# Mutations in a minibinder against a protein-tyrosine-phosphatase

The target was a protein-tyrosine-phosphatase from Pseudomonadota.

Target sequence: MTIHLLFVCLGNICRSPMAEFLMREKIKQAGLETVIKTSSAGTSGWHDGEDMHCGTADILDQCHIDSTGFRSKKVQRQHWQEFDYIIAMDNSNLQDLERLFGHHPDKLFKITELCPDLGYDHIPDPWYSKDFNQTYQLLNPCCDALLARLREKHHL

Starting binder sequence: VRRRRFTPREAREAVRELFRELRRLGLYNGEDPEREARYRAHAERKLLRARTRDEGDRFLVERKRQFIFPS

A model of the two together, with the target as the first chain:
Amino acid sequence: MTIHLLFVCLGNICRSPMAEFLMREKIKQAGLETVIKTSSAGTSGWHDGEDMHCGTADILDQCHIDSTGFRSKKVQRQHWQEFDYIIAMDNSNLQDLERLFGHHPDKLFKITELCPDLGYDHIPDPWYSKDFNQTYQLLNPCCDALLARLREKHHL
Amino acid sequence: VRRRRFTPREAREAVRELFRELRRLGLYNGEDPEREARYRAHAERKLLRARTRDEGDRFLVERKRQFIFPS
Repeated sequence: MTIHLLFVCLGNICRSPMAEFLMREKIKQAGLETVIKTSSAGTSGWHDGEDMHCGTADILDQCHIDSTGFRSKKVQRQHWQEFDYIIAMDNSNLQDLERLFGHHPDKLFKITELCPDLGYDHIPDPWYSKDFNQTYQLLNPCCDALLARLREKHHL
Repeated sequence: VRRRRFTPREAREAVRELFRELRRLGLYNGEDPEREARYRAHAERKLLRARTRDEGDRFLVERKRQFIFPS
């Protein structure tokens, strides 16, 4: 049985692609790449079909993570049955997803809920700050916590 | 409009003009020259991989949009 993760932010070019590829690398290093799959989407269609932001690509390059082939897409209703977990970056993403799918905290939640000691209750959009390193510094431990949670819950 | 692929010189010039425009519009801060060099090198590689001039031109529009609209 395969576990499907969907990371969601506003535009699907900065935060959620970074989470997708960071998490995919962590899953690979844990030997779980046939068991856990990652994807990402945006709550808006503003950037559909675009590559990820160069700031996100830059971070992934520094981590030696290949993201070739990535294209931004909008979240759709069929993603509910296609994904086991749908993971928001901030409250606005979560509210938009809850309008689409309803309130389901075991499947649909904000990534920072997994790291209560992080000092942040959301992943800020680096579009405003231009600080993609902050995005990485926040997402990296959240993805570690997510992987640990999935391994415990699914006995991996 | 030429339909040939970007040459390396054309790619460097197009990316230079993109970042000059972004700075003029207040959409990009050039305070980190090493980061800008990496962003420019990445954009140049995308243009050189474009199979047609039109594909490269669309990429430049796409890249500019990513600085205009929130993500």

All structures and binding effects described here were computed predictions, not measurements.

## Trial 1: Aspartate in place of Arg63, leucine of Phe67, threonine of Phe69 and serine of Pro70

Following these mutations, the complex showed greatly impaired predicted binding relative to the starting design, which remained the current lead. Binder Arg63 and Phe67 had rested against target Cys54, and Pro70 against target Trp46, Trp127 and Tyr128. The variant could not be placed reliably. Loss of ring packing was a plausible cause, but no single mutation could be blamed.

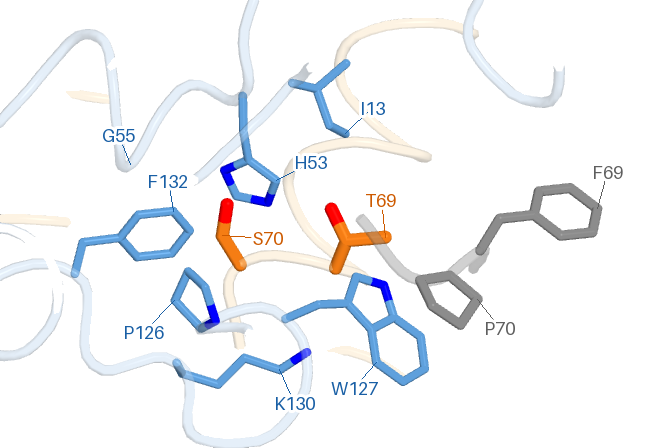
Serine in place of Pro70 and threonine in place of Phe69, overlaid on the earlier pose, with old side chains gray, new ones orange and target residues, including Trp127, blue. The close-ups each come from a single predicted structure, whose polar contacts are dashed; the text goes by what most predictions agree on, which may be fewer bonds.

## Trial 2: Asparagine in place of Arg45, glutamine of Glu62, leucine of Arg63 and phenylalanine of Gln66

For this combination, the predicted outcome was a large loss of affinity, and it was discarded. Binder Gln66 had lain against target Ile13 and His53 while hydrogen bonding to Glu50 and the Asp51 backbone. A phenylalanine side chain cannot form such bonds, which may have contributed, although no dependable pose was available to check this.

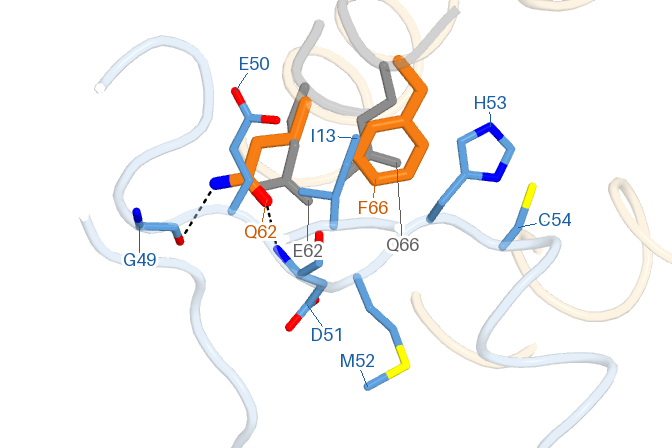
Phenylalanine in place of Gln66 and glutamine in place of Glu62, with target Glu50, Asp51 and His53.

## Trial 3: Glutamate in place of Gln66

The model suggested that glutamate in place of Gln66 left affinity lower than before, so glutamine was retained. The variant's placement was uncertain. Glutamate is nearly the same shape as glutamine but exchanges a hydrogen-bond donor for a negative charge, probably a poor match for target Glu50 and Asp51.

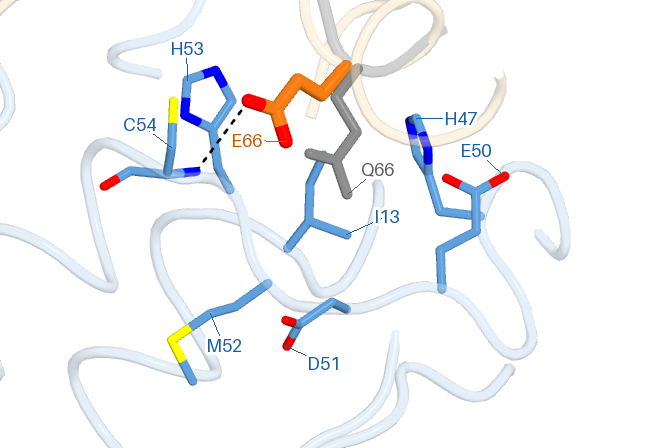
Glutamate in place of Gln66, with target Ile13, Glu50, Asp51 and His53.

## Trial 4: Asparagine in place of Arg45

Asparagine in place of Arg45 was predicted to render the binder neither more nor less potent at binding, and was not kept. The arginine had only grazed target Asp61, and the shorter asparagine made no persistent contact, so little appeared to have been lost.

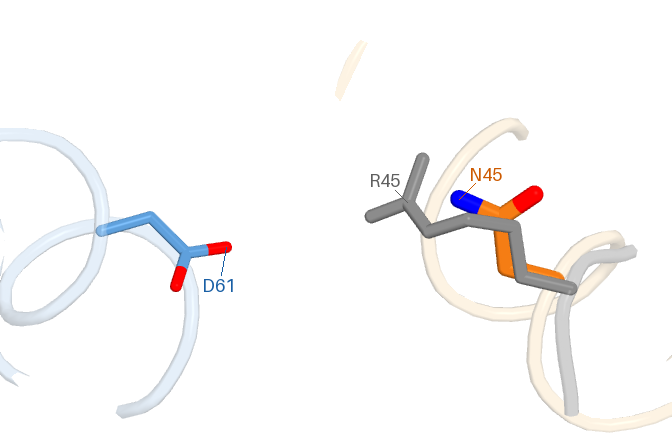
Asparagine in place of Arg45, with target Asp61.

## Trial 5: Histidine in place of Arg35, aspartate of Gln66, leucine of Ile68 and alanine of Pro70

Following these mutations, modelled binding was severely impaired, and the current lead stood. No reliable pose emerged. Binder Arg35 and Ile68 had been peripheral, making the other changes likelier causes: aspartate brought negative charge toward target Glu50, and alanine removed the proline ring that had met the target's aromatic side chains.

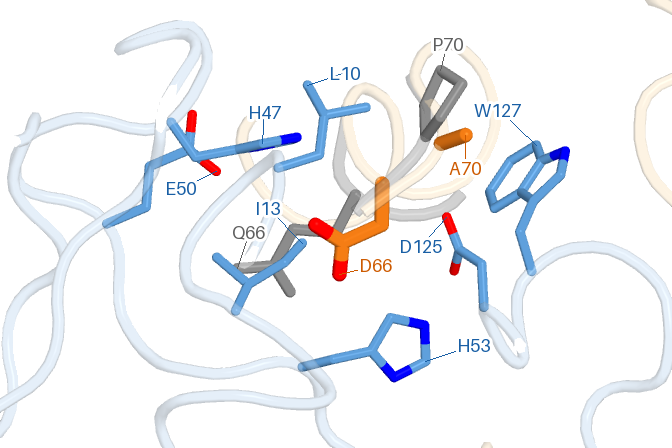
Aspartate in place of Gln66 and alanine in place of Pro70, with target His47, Glu50 and Trp127.

## Trial 6: Valine in place of His42, arginine of Glu62, and lysine of both Ile68 and Ser71

The predicted outcome for this set was a steep loss of affinity, and it was dropped. Ser71, the binder's last residue, had reached target Gly11, Ile13 and Cys14 and hydrogen bonded to Asp125. A long, charged lysine may not have fitted there, but the variant had no trustworthy pose and its mutations could not be separated.

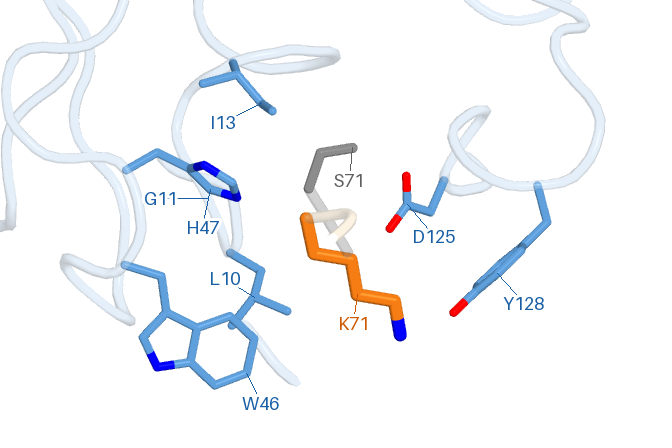
Lysine in place of Ser71, with target Gly11, Ile13 and Asp125.

## Trial 7: Arginine in place of Glu62

The model suggested that arginine in place of Glu62, on its own, left affinity where it was, and glutamate stayed. The glutamate had rested against target Glu50. Arginine kept that contact, added packing and a hydrogen bond to the backbone of target Gly49, but also approached the target's own Arg71. Repulsion between the arginines may have offset the gains.

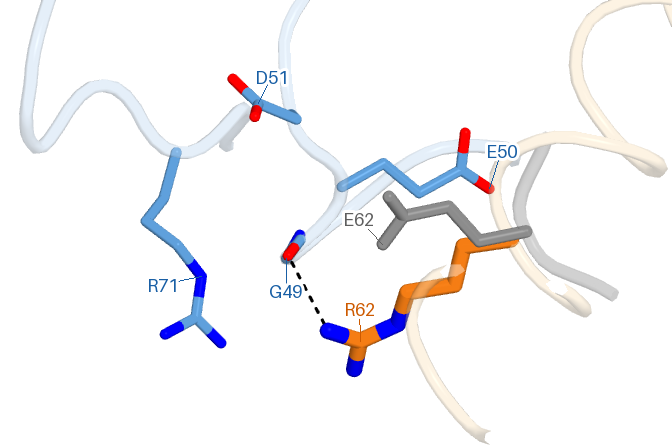
Arginine in place of Glu62, with target Gly49, Glu50, Asp51 and Arg71.

## Trial 8: Isoleucine in place of Phe69

With isoleucine in place of Phe69, the complex showed improved predicted binding, and this variant became the current lead. In the binder's terminal loop, phenylalanine had offered only a backbone hydrogen bond to target Trp127. Isoleucine preserved it, nestled against target Trp46 and His47, and added a backbone hydrogen bond to His47.

Nearby, binder Ser71 gained contact with target Trp127, while backbone bonds from Phe67 to target Trp127 and from Ser71 to target Asp125 disappeared. The closer fit of the compact, branched side chain apparently outweighed those losses.

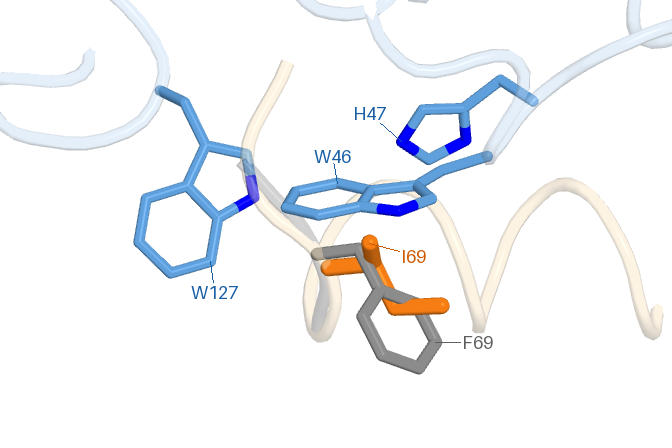
Isoleucine in place of Phe69, with target Trp46, His47 and Trp127.

## Trial 9: Glutamine in place of His42

Glutamine in place of His42 rendered the binder more potent in predicted binding and was carried forward alongside Ile69. On the binder's second helix, histidine had leaned on target Ala57. Glutamine instead lay against target Cys54 and hydrogen bonded to its backbone, suggesting that the flexible amide reached a partner the ring had missed.

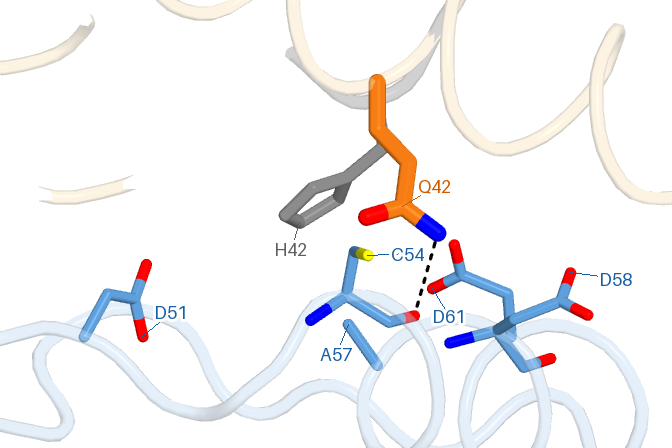
Glutamine in place of His42, with target Cys54, Ala57 and Asp58.

## Trial 10: Isoleucine in place of Tyr39, histidine of Gln42, aspartate of Lys46 and arginine of Gln66

For these mutations, the computed outcome was a large loss of affinity, and none was kept. The variant lacked a credible pose. Besides undoing the preceding gain and altering binder Tyr39 and Gln66, it replaced the lysine that had formed a salt bridge with target Asp51 by a potentially repulsive acid. Any of these changes could have contributed.

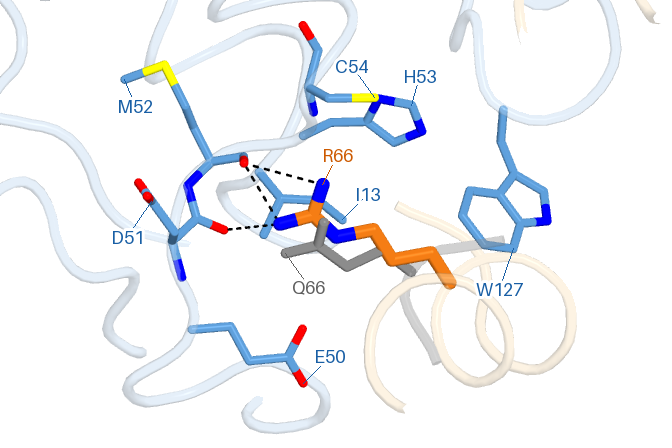
Arginine in place of Gln66, with target Glu50, Asp51, His53 and Trp127.

## Trial 11: Glutamine in place of Arg35

The model suggested that glutamine in place of Arg35 left affinity essentially unchanged, and it was not adopted. Arginine had brushed target Asp58 and Lys130, and glutamine brushed only Lys130, consistent with a minor position at the rim of the interface.

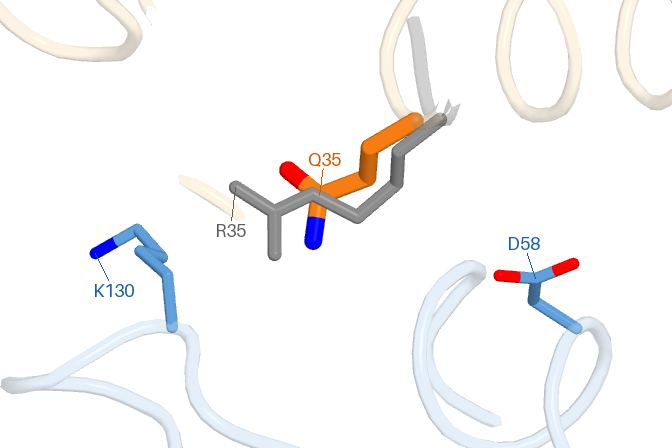
Glutamine in place of Arg35, with target Asp58 and Lys130.

## Trial 12: Asparagine in place of Tyr39, histidine of Glu62, leucine of Gln66 and asparagine of Ser71

Following these mutations, predicted binding was greatly impaired, and the current lead was retained. The binder's position could not be established. The set removed both the Tyr39 ring, which had covered target Cys54, Gly55 and Asp58, and the hydrogen-bonding amide of Gln66. It also enlarged the terminal residue, so several anchors may have weakened together.

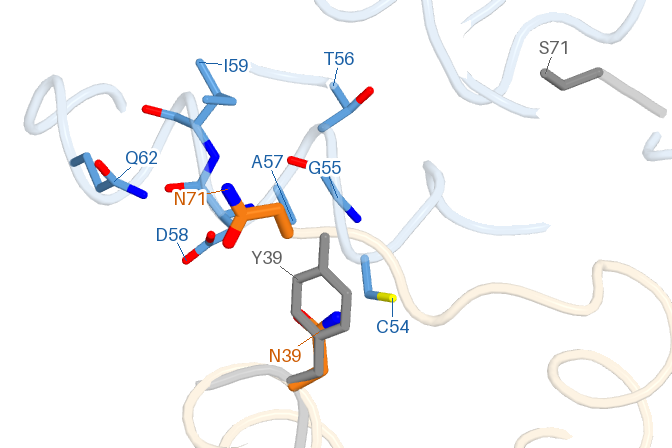
Asparagine in place of both Ser71 and Tyr39, overlaid on the earlier pose, with target Cys54, Gly55 and Asp58.

## Trial 13: Methionine in place of Tyr39

For methionine in place of Tyr39, the predicted outcome was a large loss of affinity, and tyrosine stayed. Where the ring had spanned target Cys54, Gly55 and Asp58, methionine scarcely reached Cys54. Glycine leaves a helix surface exposed, and a broad, flat ring probably covered it better than a slender chain. Binder Gln66 also shifted its hydrogen bonds from target Glu50 and Asp51 to the Met52 and Cys54 backbone.

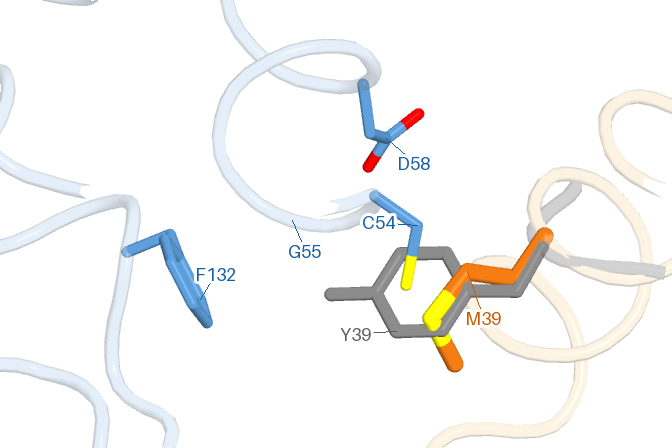
Methionine in place of Tyr39, with target Cys54, Gly55, Asp58 and Phe132.

## Trial 14: Tyrosine in place of Arg38, asparagine of Gln42, aspartate of Glu62 and glutamate of Ile69

These mutations rendered the binder far less potent in modelled binding and were discarded. Binder Tyr38 made new contacts with target Ala57 and Asp61 but gave up arginine's salt bridge to Asp58. The shorter Asn42 lost the hydrogen bond to target Cys54, Asp62 set a like charge beside target Glu50, and Glu69 lost contact with target His47. The new contacts apparently could not compensate, though individual costs remained unresolved.

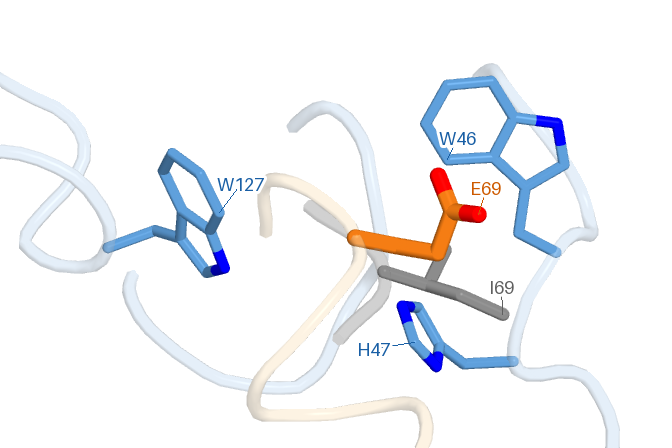
Glutamate in place of Ile69, with target Trp46, His47 and Trp127.

## Trial 15: Tyrosine in place of Phe19

The model suggested that tyrosine in place of Phe19 left affinity where it was, and the current lead was unchanged. Neither residue, on the binder's first helix, consistently touched the target. Binder Gln66 switched partners just as in trial 13, so that rearrangement was unlikely to explain the loss seen with methionine.

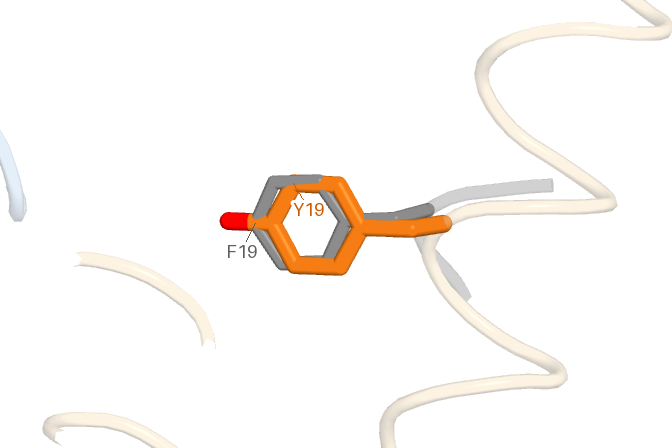
Tyrosine in place of Phe19, with no target residue near enough to be drawn.

## Trial 16: Histidine in place of Arg3, tyrosine of Phe19, methionine of Arg53 and asparagine of Glu62

Following these mutations, the complex showed improved predicted binding, and all four entered the current lead. Only binder position 62 touched the target: asparagine stayed against target Glu50 but lacked the hydrogen bond that glutamate had by then formed to the Asp51 backbone. Binder Arg65 gained packing against target Glu50, while Gln66 traded its bond to Glu50 for bonds to the Met52 and Cys54 backbone, this time keeping Asp51.

Removing a negative charge beside target Glu50 may have helped, although arginine at position 62 had brought no net gain. The contacts did not establish which mutation was responsible.

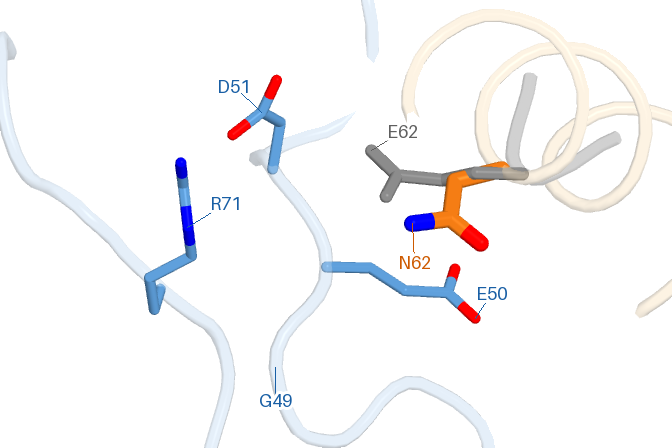
Asparagine in place of Glu62, with target Gly49, Glu50, Asp51 and Arg71.

## Trial 17: Glutamate in place of Arg38, phenylalanine of Tyr39, asparagine of Arg45 and leucine of Arg65

The predicted outcome for this group was a sharp loss of affinity, and it was set aside. In the current lead, binder Arg38, Arg45 and Arg65 formed salt bridges with target Asp58, Asp61 and Glu50, respectively. Removing them and adding an acid probably spoiled the charge match. The variant had no reliable pose, and the effect of losing the tyrosine hydroxyl could not be isolated.

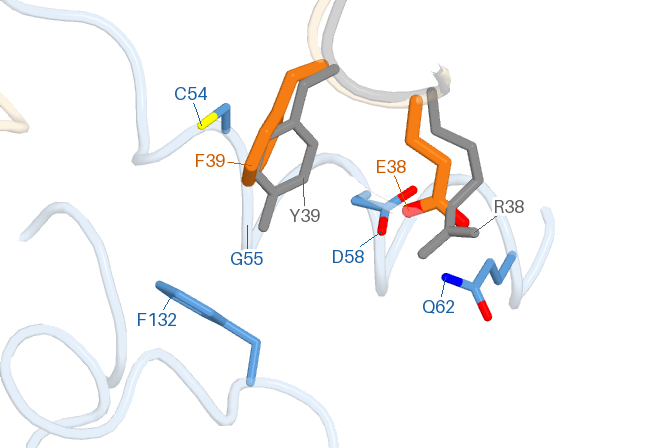
Phenylalanine in place of Tyr39 and glutamate in place of Arg38, overlaid on the earlier pose, with target Cys54, Gly55 and Asp58.

## Trial 18: Tyrosine in place of Ser71

The model suggested that tyrosine in place of Ser71 left affinity far lower than before, and serine was retained. Tyrosine kept the backbone bond to target Gly11 and additionally reached His53, Pro126 and Phe132, but lost the hydrogen bond to Asp125. The contacts that binder Arg65 and Gln66 had gained in trial 16 also vanished. Despite its wider reach, the bulky ring may have disturbed the surrounding interface.

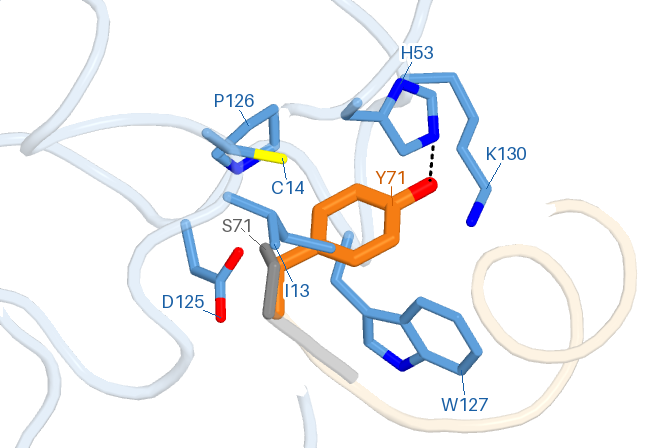
Tyrosine in place of Ser71, with target Ile13, His53, Asp125 and Trp127.

## The final design

The best design emerged from trial 16 and was predicted to bind far better than the start. It combined Ile69 and Gln42 with the jointly introduced His3, Tyr19, Met53 and Asn62.

Final binder sequence: VRHRRFTPREAREAVRELYRELRRLGLYNGEDPEREARYRAQAERKLLRARTMDEGDRFLVNRKRQFIIPS

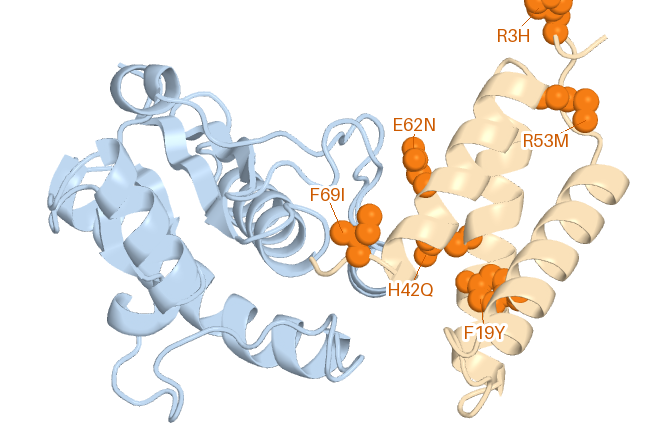
The whole final complex, with the target pale blue, the binder pale orange and side chains that differ from the start as orange spheres.

## What this target wants from a binder

The predictions favored an interface built from the binder's second and third helices and terminal loop. On the second helix, they favored the broad Tyr39 ring over target Cys54, Gly55 and Asp58, and an amide at position 42 long enough to reach the Cys54 backbone. On the third, they favored neutral Gln66, bonding to the target backbone around Asp51 to Cys54. In the loop, they favored branched, hydrophobic Ile69 against target Trp46 and His47, and small, polar Ser71 beside target Asp125.

Binder Pro70 met the target's tryptophans, and positively charged Arg38, Lys46 and Arg65 paired with its acidic residues, although none was tested alone. Positions 19, 35, 45 and 62 each tolerated a single substitution. The predictions argued against glutamate at 66, methionine at 39 and a bulky ring at 71 and, less directly, against new negative charges facing target Glu50, Asp51 or Asp58.